# Nanobody mutations against a SPOR domain-containing protein

The target was a SPOR domain-containing protein: MTKYILVLYMCSMLSNNCPSSHYPGYQFETHTSCVEYGYRLAYGTFKNLEEMEEFEQEYIENSKIVVKFECKEINVPKPIVPPAKPKTNA

The starting nanobody, numbered sequentially along its chain, was: QVQLQESGGGLVQAGGSLRLSCAASGSSFSRLNMGWYRQAPGKLRELVAAINTLGITNYADSVKGRFTISRDNAKNTVYLQMNSLKAEDTAVYYCNAFVAKGGRFYDYWGQGTQVTVSS

Computed backbone of the complex, before any changes:
Amino acid sequence: MTKYILVLYMCSMLSNNCPSSHYPGYQFETHTSCVEYGYRLAYGTFKNLEEMEEFEQEYIENSKIVVKFECKEINVPKPIVPPAKPKTNA
Amino acid sequence: QVQLQESGGGLVQAGGSLRLSCAASGSSFSRLNMGWYRQAPGKLRELVAAINTLGITNYADSVKGRFTISRDNAKNTVYLQMNSLKAEDTAVYYCNAFVAKGGRFYDYWGQGTQVTVSS
């Protein structure tokens, strides 16, 4: 069956690199529901960066930090013989 | 750092209810994205419910309409209200928090609490 997973990224627009990512294990039935949640999660995550210590605020500004997300389609075969294989991060 | 402690698990009959609690300490609770995960024997850990720093929730399809996640920032606690419990809800339930800081993501896990649903 088709599911969508949401992956968050911490990216620097100065270096054009995304050195950190996080998959919280969220799954969605539709692309649209994943995207809608993705915008809200990324916004909330970025707003929390603004509440951090002065040194971290300077890092955010100087490195041009953004929080991005991606919704990836996954297909989980219906179990006929072995159980489903998608990993759950822990 | 963040420490998470679950409570409220136990044995309950099918159709019954339980409320799980997860107390957080160490870091500012309002910055934590909180979630409940579960793991049944022989299965991978899976998301049950999440609530982000804006109070916006997400649920696994298998629990939608039956479970409700909520947070109380004054008490540094996240809750999972579990109604209409089924045998397939039997698992160890884990509290999780994740936060972004210093350009990195960090996540933290509790020790887990057992929920057993009997017929």

All structures and mutation effects described here came from computation, with no experimental measurement.

## Trial 1: phenylalanine 98 to arginine

This CDR3 mutation was predicted to destabilize the complex severely and was discarded. The binder's Phe98 had rested against target Leu8, His22, Pro24 and Leu41, whereas the arginine variant could not be placed reliably. That largely nonpolar patch probably accommodated a charge poorly.

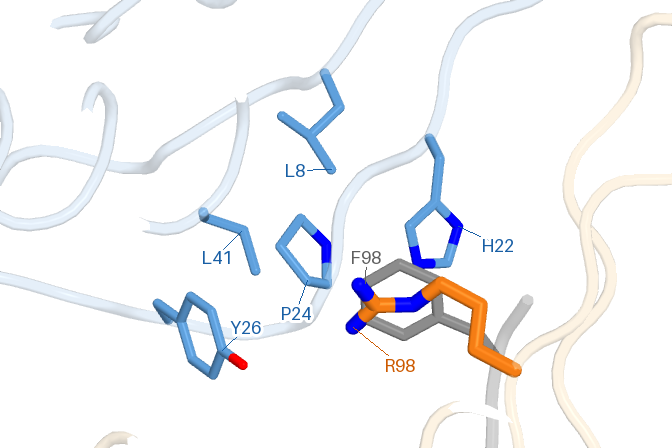
Phenylalanine 98 to arginine, with the old side chain gray, the new one orange, and target residues, including Leu8, His22, Pro24 and Leu41, blue. Dashes in these pictures mark polar contacts in a single prediction; the text counts only contacts that most of the models share.

## Trial 2: alanine 50 to leucine, threonine 53 to serine, threonine 57 to isoleucine, lysine 101 to aspartate

Predicted affinity fell sharply with these three CDR2 mutations and one in CDR3, so none was kept. The binder's Ala50 had contacted target Tyr26 and its Lys101 target Met52, while both threonines only grazed the surface. No dependable binding arrangement emerged, and no single mutation could be blamed.

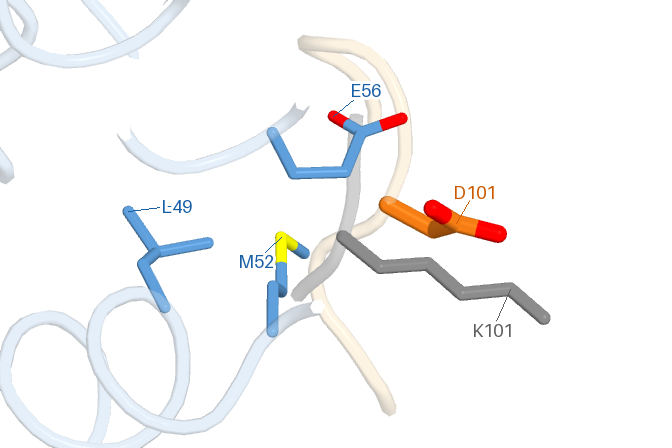
Lysine 101 to aspartate, with target Leu49, Met52 and Glu56.

## Trial 3: glycine 103 to leucine

Predicted binding was improved, and this CDR3 variant became the current lead. Glycine had scarcely reached the target, but leucine nestled against target Met10, Cys11, Pro19 and Ile65, and its backbone hydrogen-bonded to Ser20. Covering this hydrophobic patch apparently outweighed the loss of backbone hydrogen bonds from binder Gly102 to target Glu56 and from binder Phe105 to target Ser20.

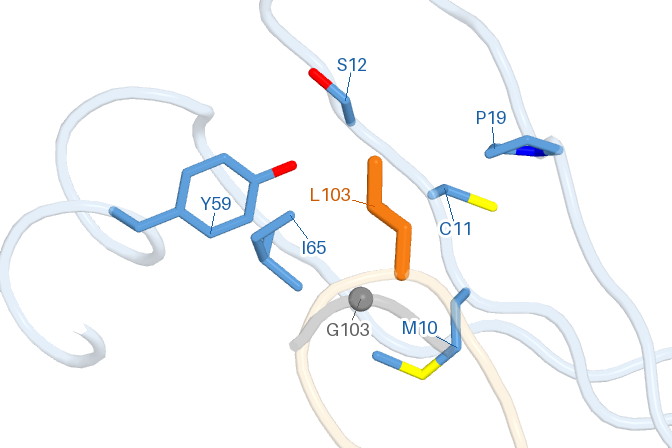
Glycine 103 to leucine, with target Met10, Cys11, Pro19 and Ile65.

## Trial 4: leucine 54 to isoleucine

Computed binding went down with this CDR2 mutation, and leucine stayed. It had lain against target Arg40, Tyr43 and Gly44, while isoleucine only brushed the first two. The side chains are equal in size, so branching closer to the backbone probably spoiled the fit.

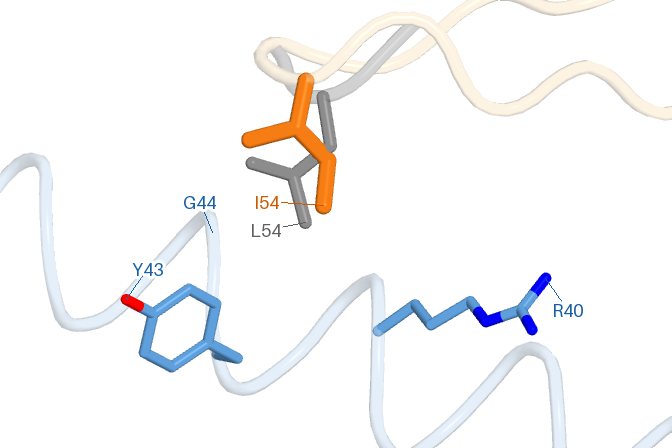
Leucine 54 to isoleucine, with target Arg40, Tyr43 and Gly44.

## Trial 5: isoleucine 56 to phenylalanine

This CDR2 mutation brought a predicted gain and joined Leu103 in the current lead. Both residues leaned on target Tyr37 and Arg40 and made a backbone hydrogen bond to that tyrosine. The partners were unchanged, but a flat aromatic ring may have covered them better.

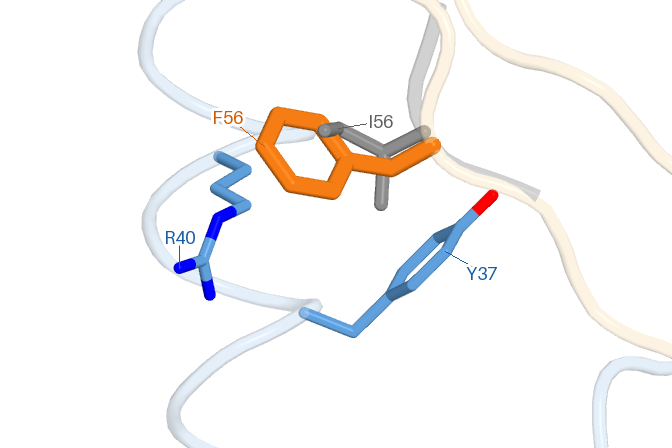
Isoleucine 56 to phenylalanine, with target Tyr37 and Arg40.

## Trial 6: threonine 53 to tyrosine

A large predicted loss ruled out this CDR2 mutation. Threonine had hydrogen-bonded to target Asn48. Tyrosine instead pressed against target Gly44, Asn48 and Glu51, hydrogen-bonding to the last. Meanwhile, binder Leu54 lost target Arg40 and binder Asn58 lost target Phe28, suggesting that the bulky ring displaced the loop.

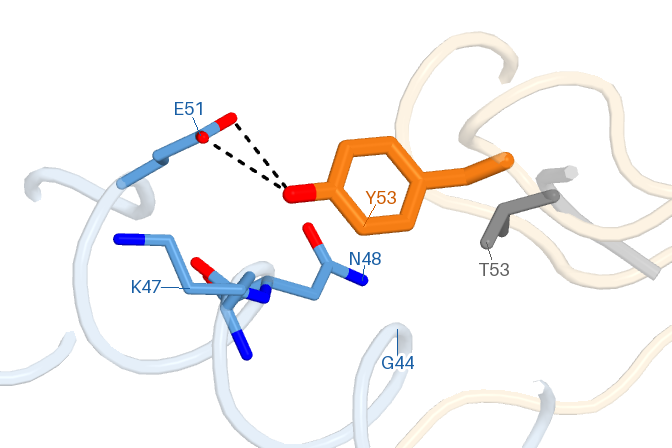
Threonine 53 to tyrosine, with target Gly44, Asn48 and Glu51.

## Trial 7: asparagine 52 to phenylalanine

Predicted affinity fell, and this CDR2 mutation was dropped. Phenylalanine made firm contact with target Arg40 and Leu41, which asparagine had only skimmed. However, the binder lost Arg31's salt bridge to target Glu51, Leu54's contact with target Arg40, and Phe56's backbone hydrogen bond to target Tyr37. The ring probably needed more room than the site offered.

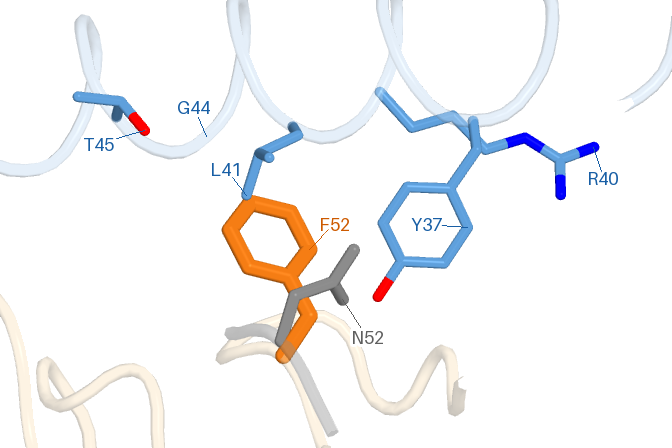
Asparagine 52 to phenylalanine, with target Tyr37, Arg40 and Leu41.

## Trial 8: asparagine 33 to valine, alanine 50 to serine, asparagine 58 to glycine, valine 99 to asparagine

Together, these mutations across all three CDRs greatly reduced predicted binding and were set aside. The binder's Val33 gained contact with target Leu41 and its Ser50 hydrogen-bonded to target Tyr37, while position 99 lost a faint contact with target Met52.

The binder's Asn58 had touched target Tyr26, Phe28 and Tyr37 and hydrogen-bonded to the Gln27 backbone, and glycine surrendered nearly all of this. The interactions lost in trial 7 disappeared too. Removing side chain 58 was a plausible cause, but it was not tested alone.

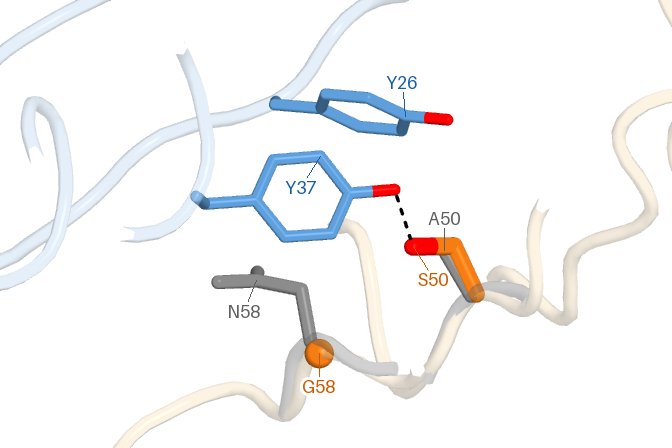
Asparagine 58 to glycine and alanine 50 to serine, with target Tyr26 and Tyr37 and the old binder overlaid on the new pose.

## Trial 9: asparagine 52 to aspartate

This mutation was predicted to destabilize the complex and was not retained. Like asparagine, aspartate lay just within reach of target Tyr37 and Leu41, and it formed no salt bridge with nearby Arg40. The contacts explained little, though an unpaired charge beside nonpolar groups may have been costly.

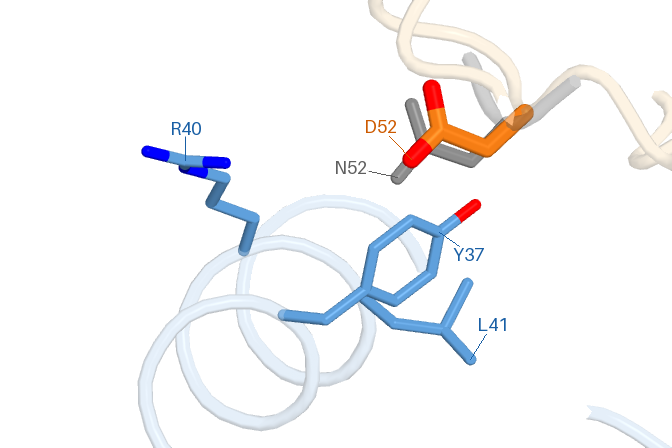
Asparagine 52 to aspartate, with target Tyr37, Arg40 and Leu41.

## Trial 10: phenylalanine 56 to tyrosine

Predicted binding was essentially unchanged, so the current lead kept phenylalanine. Tyrosine preserved the contacts with target Tyr37 and Arg40 and added a hydrogen bond to the arginine. That bond may merely have replaced one with water, leaving the ring as the useful feature.

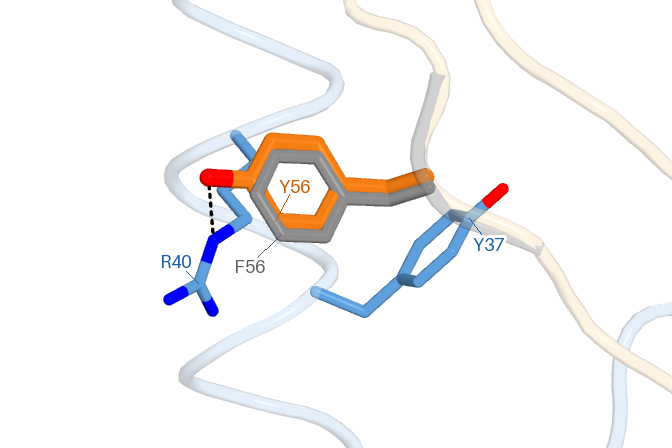
Phenylalanine 56 to tyrosine, with target Tyr37 and Arg40.

## Trial 11: threonine 57 to alanine

Computed binding held about level, and this CDR2 mutation was not adopted. Either residue made only glancing contact with target Tyr37, so the side chain seemed to contribute little. A new contact between binder Arg31 and target Met52 brought no evident benefit.

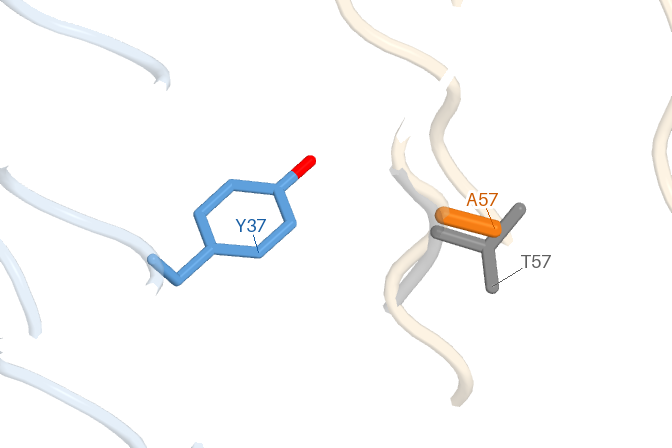
Threonine 57 to alanine, with target Tyr37.

## Trial 12: lysine 101 to glutamate

Reversing this CDR3 charge gave a predicted loss, and lysine remained. In the current lead, lysine only grazed target Leu49, whereas glutamate settled against target Met52. Binder Leu103 exchanged target Pro19 for Tyr59, and binder Ala100 lost target Met10. Repulsion from nearby target Glu56 may have unsettled the loop.

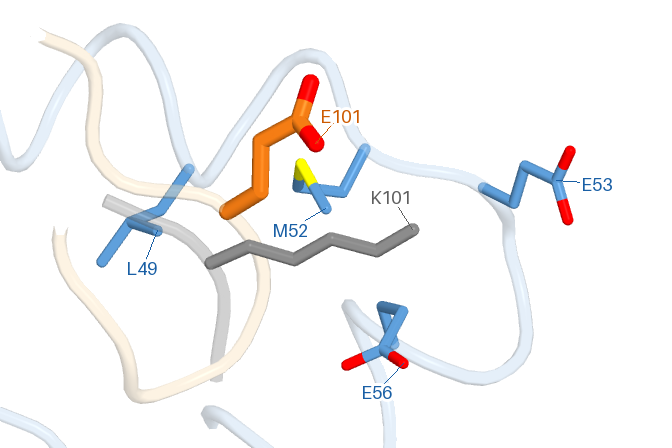
Lysine 101 to glutamate, with target Leu49, Met52, Glu53 and Glu56.

## Trial 13: arginine 31 to tyrosine, asparagine 58 to tyrosine, phenylalanine 98 to tryptophan, lysine 101 to arginine

Predicted affinity rose, and all four mutations entered the current lead. In CDR1, Tyr31 gave up arginine's salt bridge to target Glu51 but lay along target Asn48, Glu51 and Met52, with hydrogen bonds involving backbone atoms to the first two. The binder's Tyr58 and Trp98 kept their predecessors' partners while offering more surface. Its Arg101 reached target Met52 and formed a salt bridge with Glu56.

Broader aromatic packing and the new charge pair could both have helped, but their contributions could not be separated.

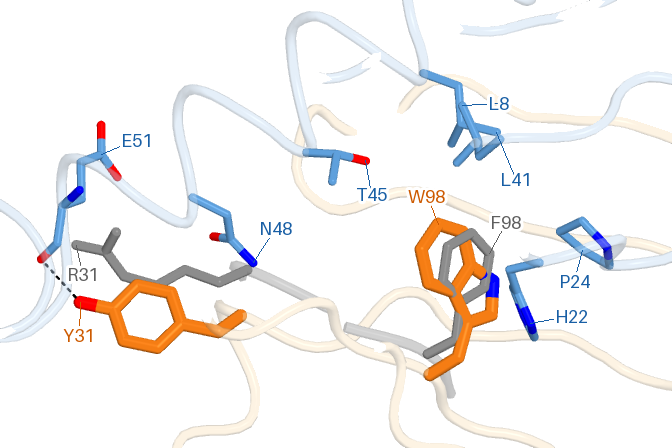
Phenylalanine 98 to tryptophan and arginine 31 to tyrosine, with target Leu8, His22, Pro24, Leu41, Asn48 and Glu51.

## Trial 14: tryptophan 98 to valine

Computed binding went down steeply, so tryptophan stayed. It had spanned target Leu8, His22, Pro24 and Leu41, while valine reached only His22. New hydrogen bonds from binder Thr53 and Gly102 did not compensate. Taken with trial 1, this suggested that the site needed both bulk and nonpolar character.

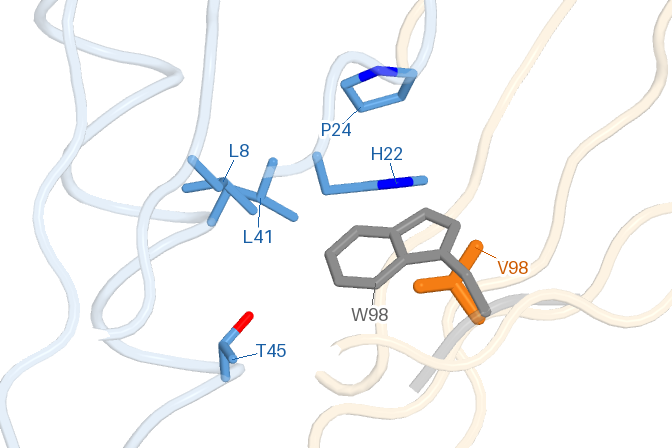
Tryptophan 98 to valine, with target Leu8, His22, Pro24 and Leu41.

## Trial 15: aspartate 107 to serine

This CDR3 mutation left predicted affinity about the same and was not carried forward. Aspartate's marginal contact with target His22 vanished, as did the salt bridge between binder framework Asp61 and target Lys3. Neither appeared essential.

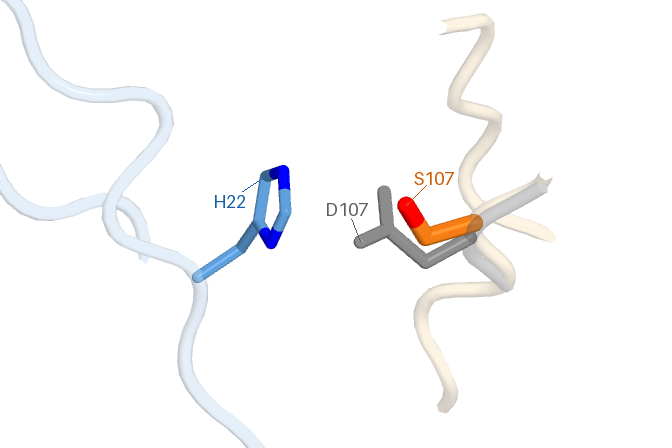
Aspartate 107 to serine, with target His22.

## Trial 16: asparagine 52 to serine

There was no clear predicted gain or loss, and asparagine was retained. It had lightly touched target Arg40 and Leu41, while serine brushed only Leu41. Compared with phenylalanine and aspartate, a small, neutral residue seemed easier to accommodate.

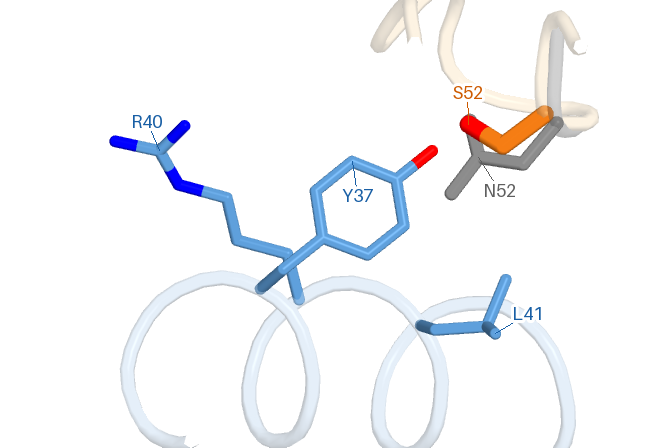
Asparagine 52 to serine, with target Tyr37, Arg40 and Leu41.

## The final design

The best design came from trial 13 and carried Tyr31, Phe56, Tyr58, Trp98, Arg101 and Leu103. Its interface was modelled with confidence, and its predicted binding was greatly improved over the start.

Its sequence was: QVQLQESGGGLVQAGGSLRLSCAASGSSFSYLNMGWYRQAPGKLRELVAAINTLGFTYYADSVKGRFTISRDNAKNTVYLQMNSLKAEDTAVYYCNAWVARGLRFYDYWGQGTQVTVSS

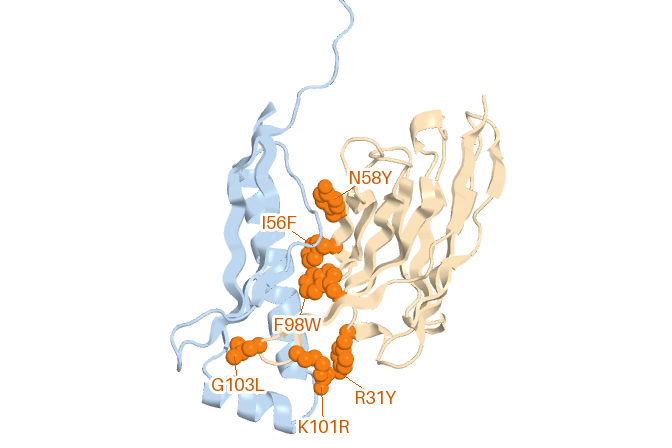
The whole final complex, with the target pale blue, the binder pale orange, and side chains that differ from the start as orange spheres.

## What this target wants from a binder

In CDR3, the predictions favored a large aromatic at 98 over target Leu8, His22, Pro24 and Leu41, and leucine at 103 against target Met10, Pro19 and Ile65. In CDR2, they favored leucine at 54 beside target Tyr43 and Gly44, and an aromatic at 56 against target Arg40. Binder Tyr31, Tyr58 and Arg101, the last paired with target Glu56, were supported only in combination with Trp98. Binder Phe105 and framework Tyr37 and Leu47 also carried the interface but were never varied.

The predictions disfavored arginine or valine at binder position 98, bulky rings at 52 and 53, isoleucine at 54, and negative charge at 52 or 101. Trimming the side chain at 57 or 107 mattered little. Overall, they favored covering the target's nonpolar patches with well-fitted side chains that left neighboring CDR2 contacts intact.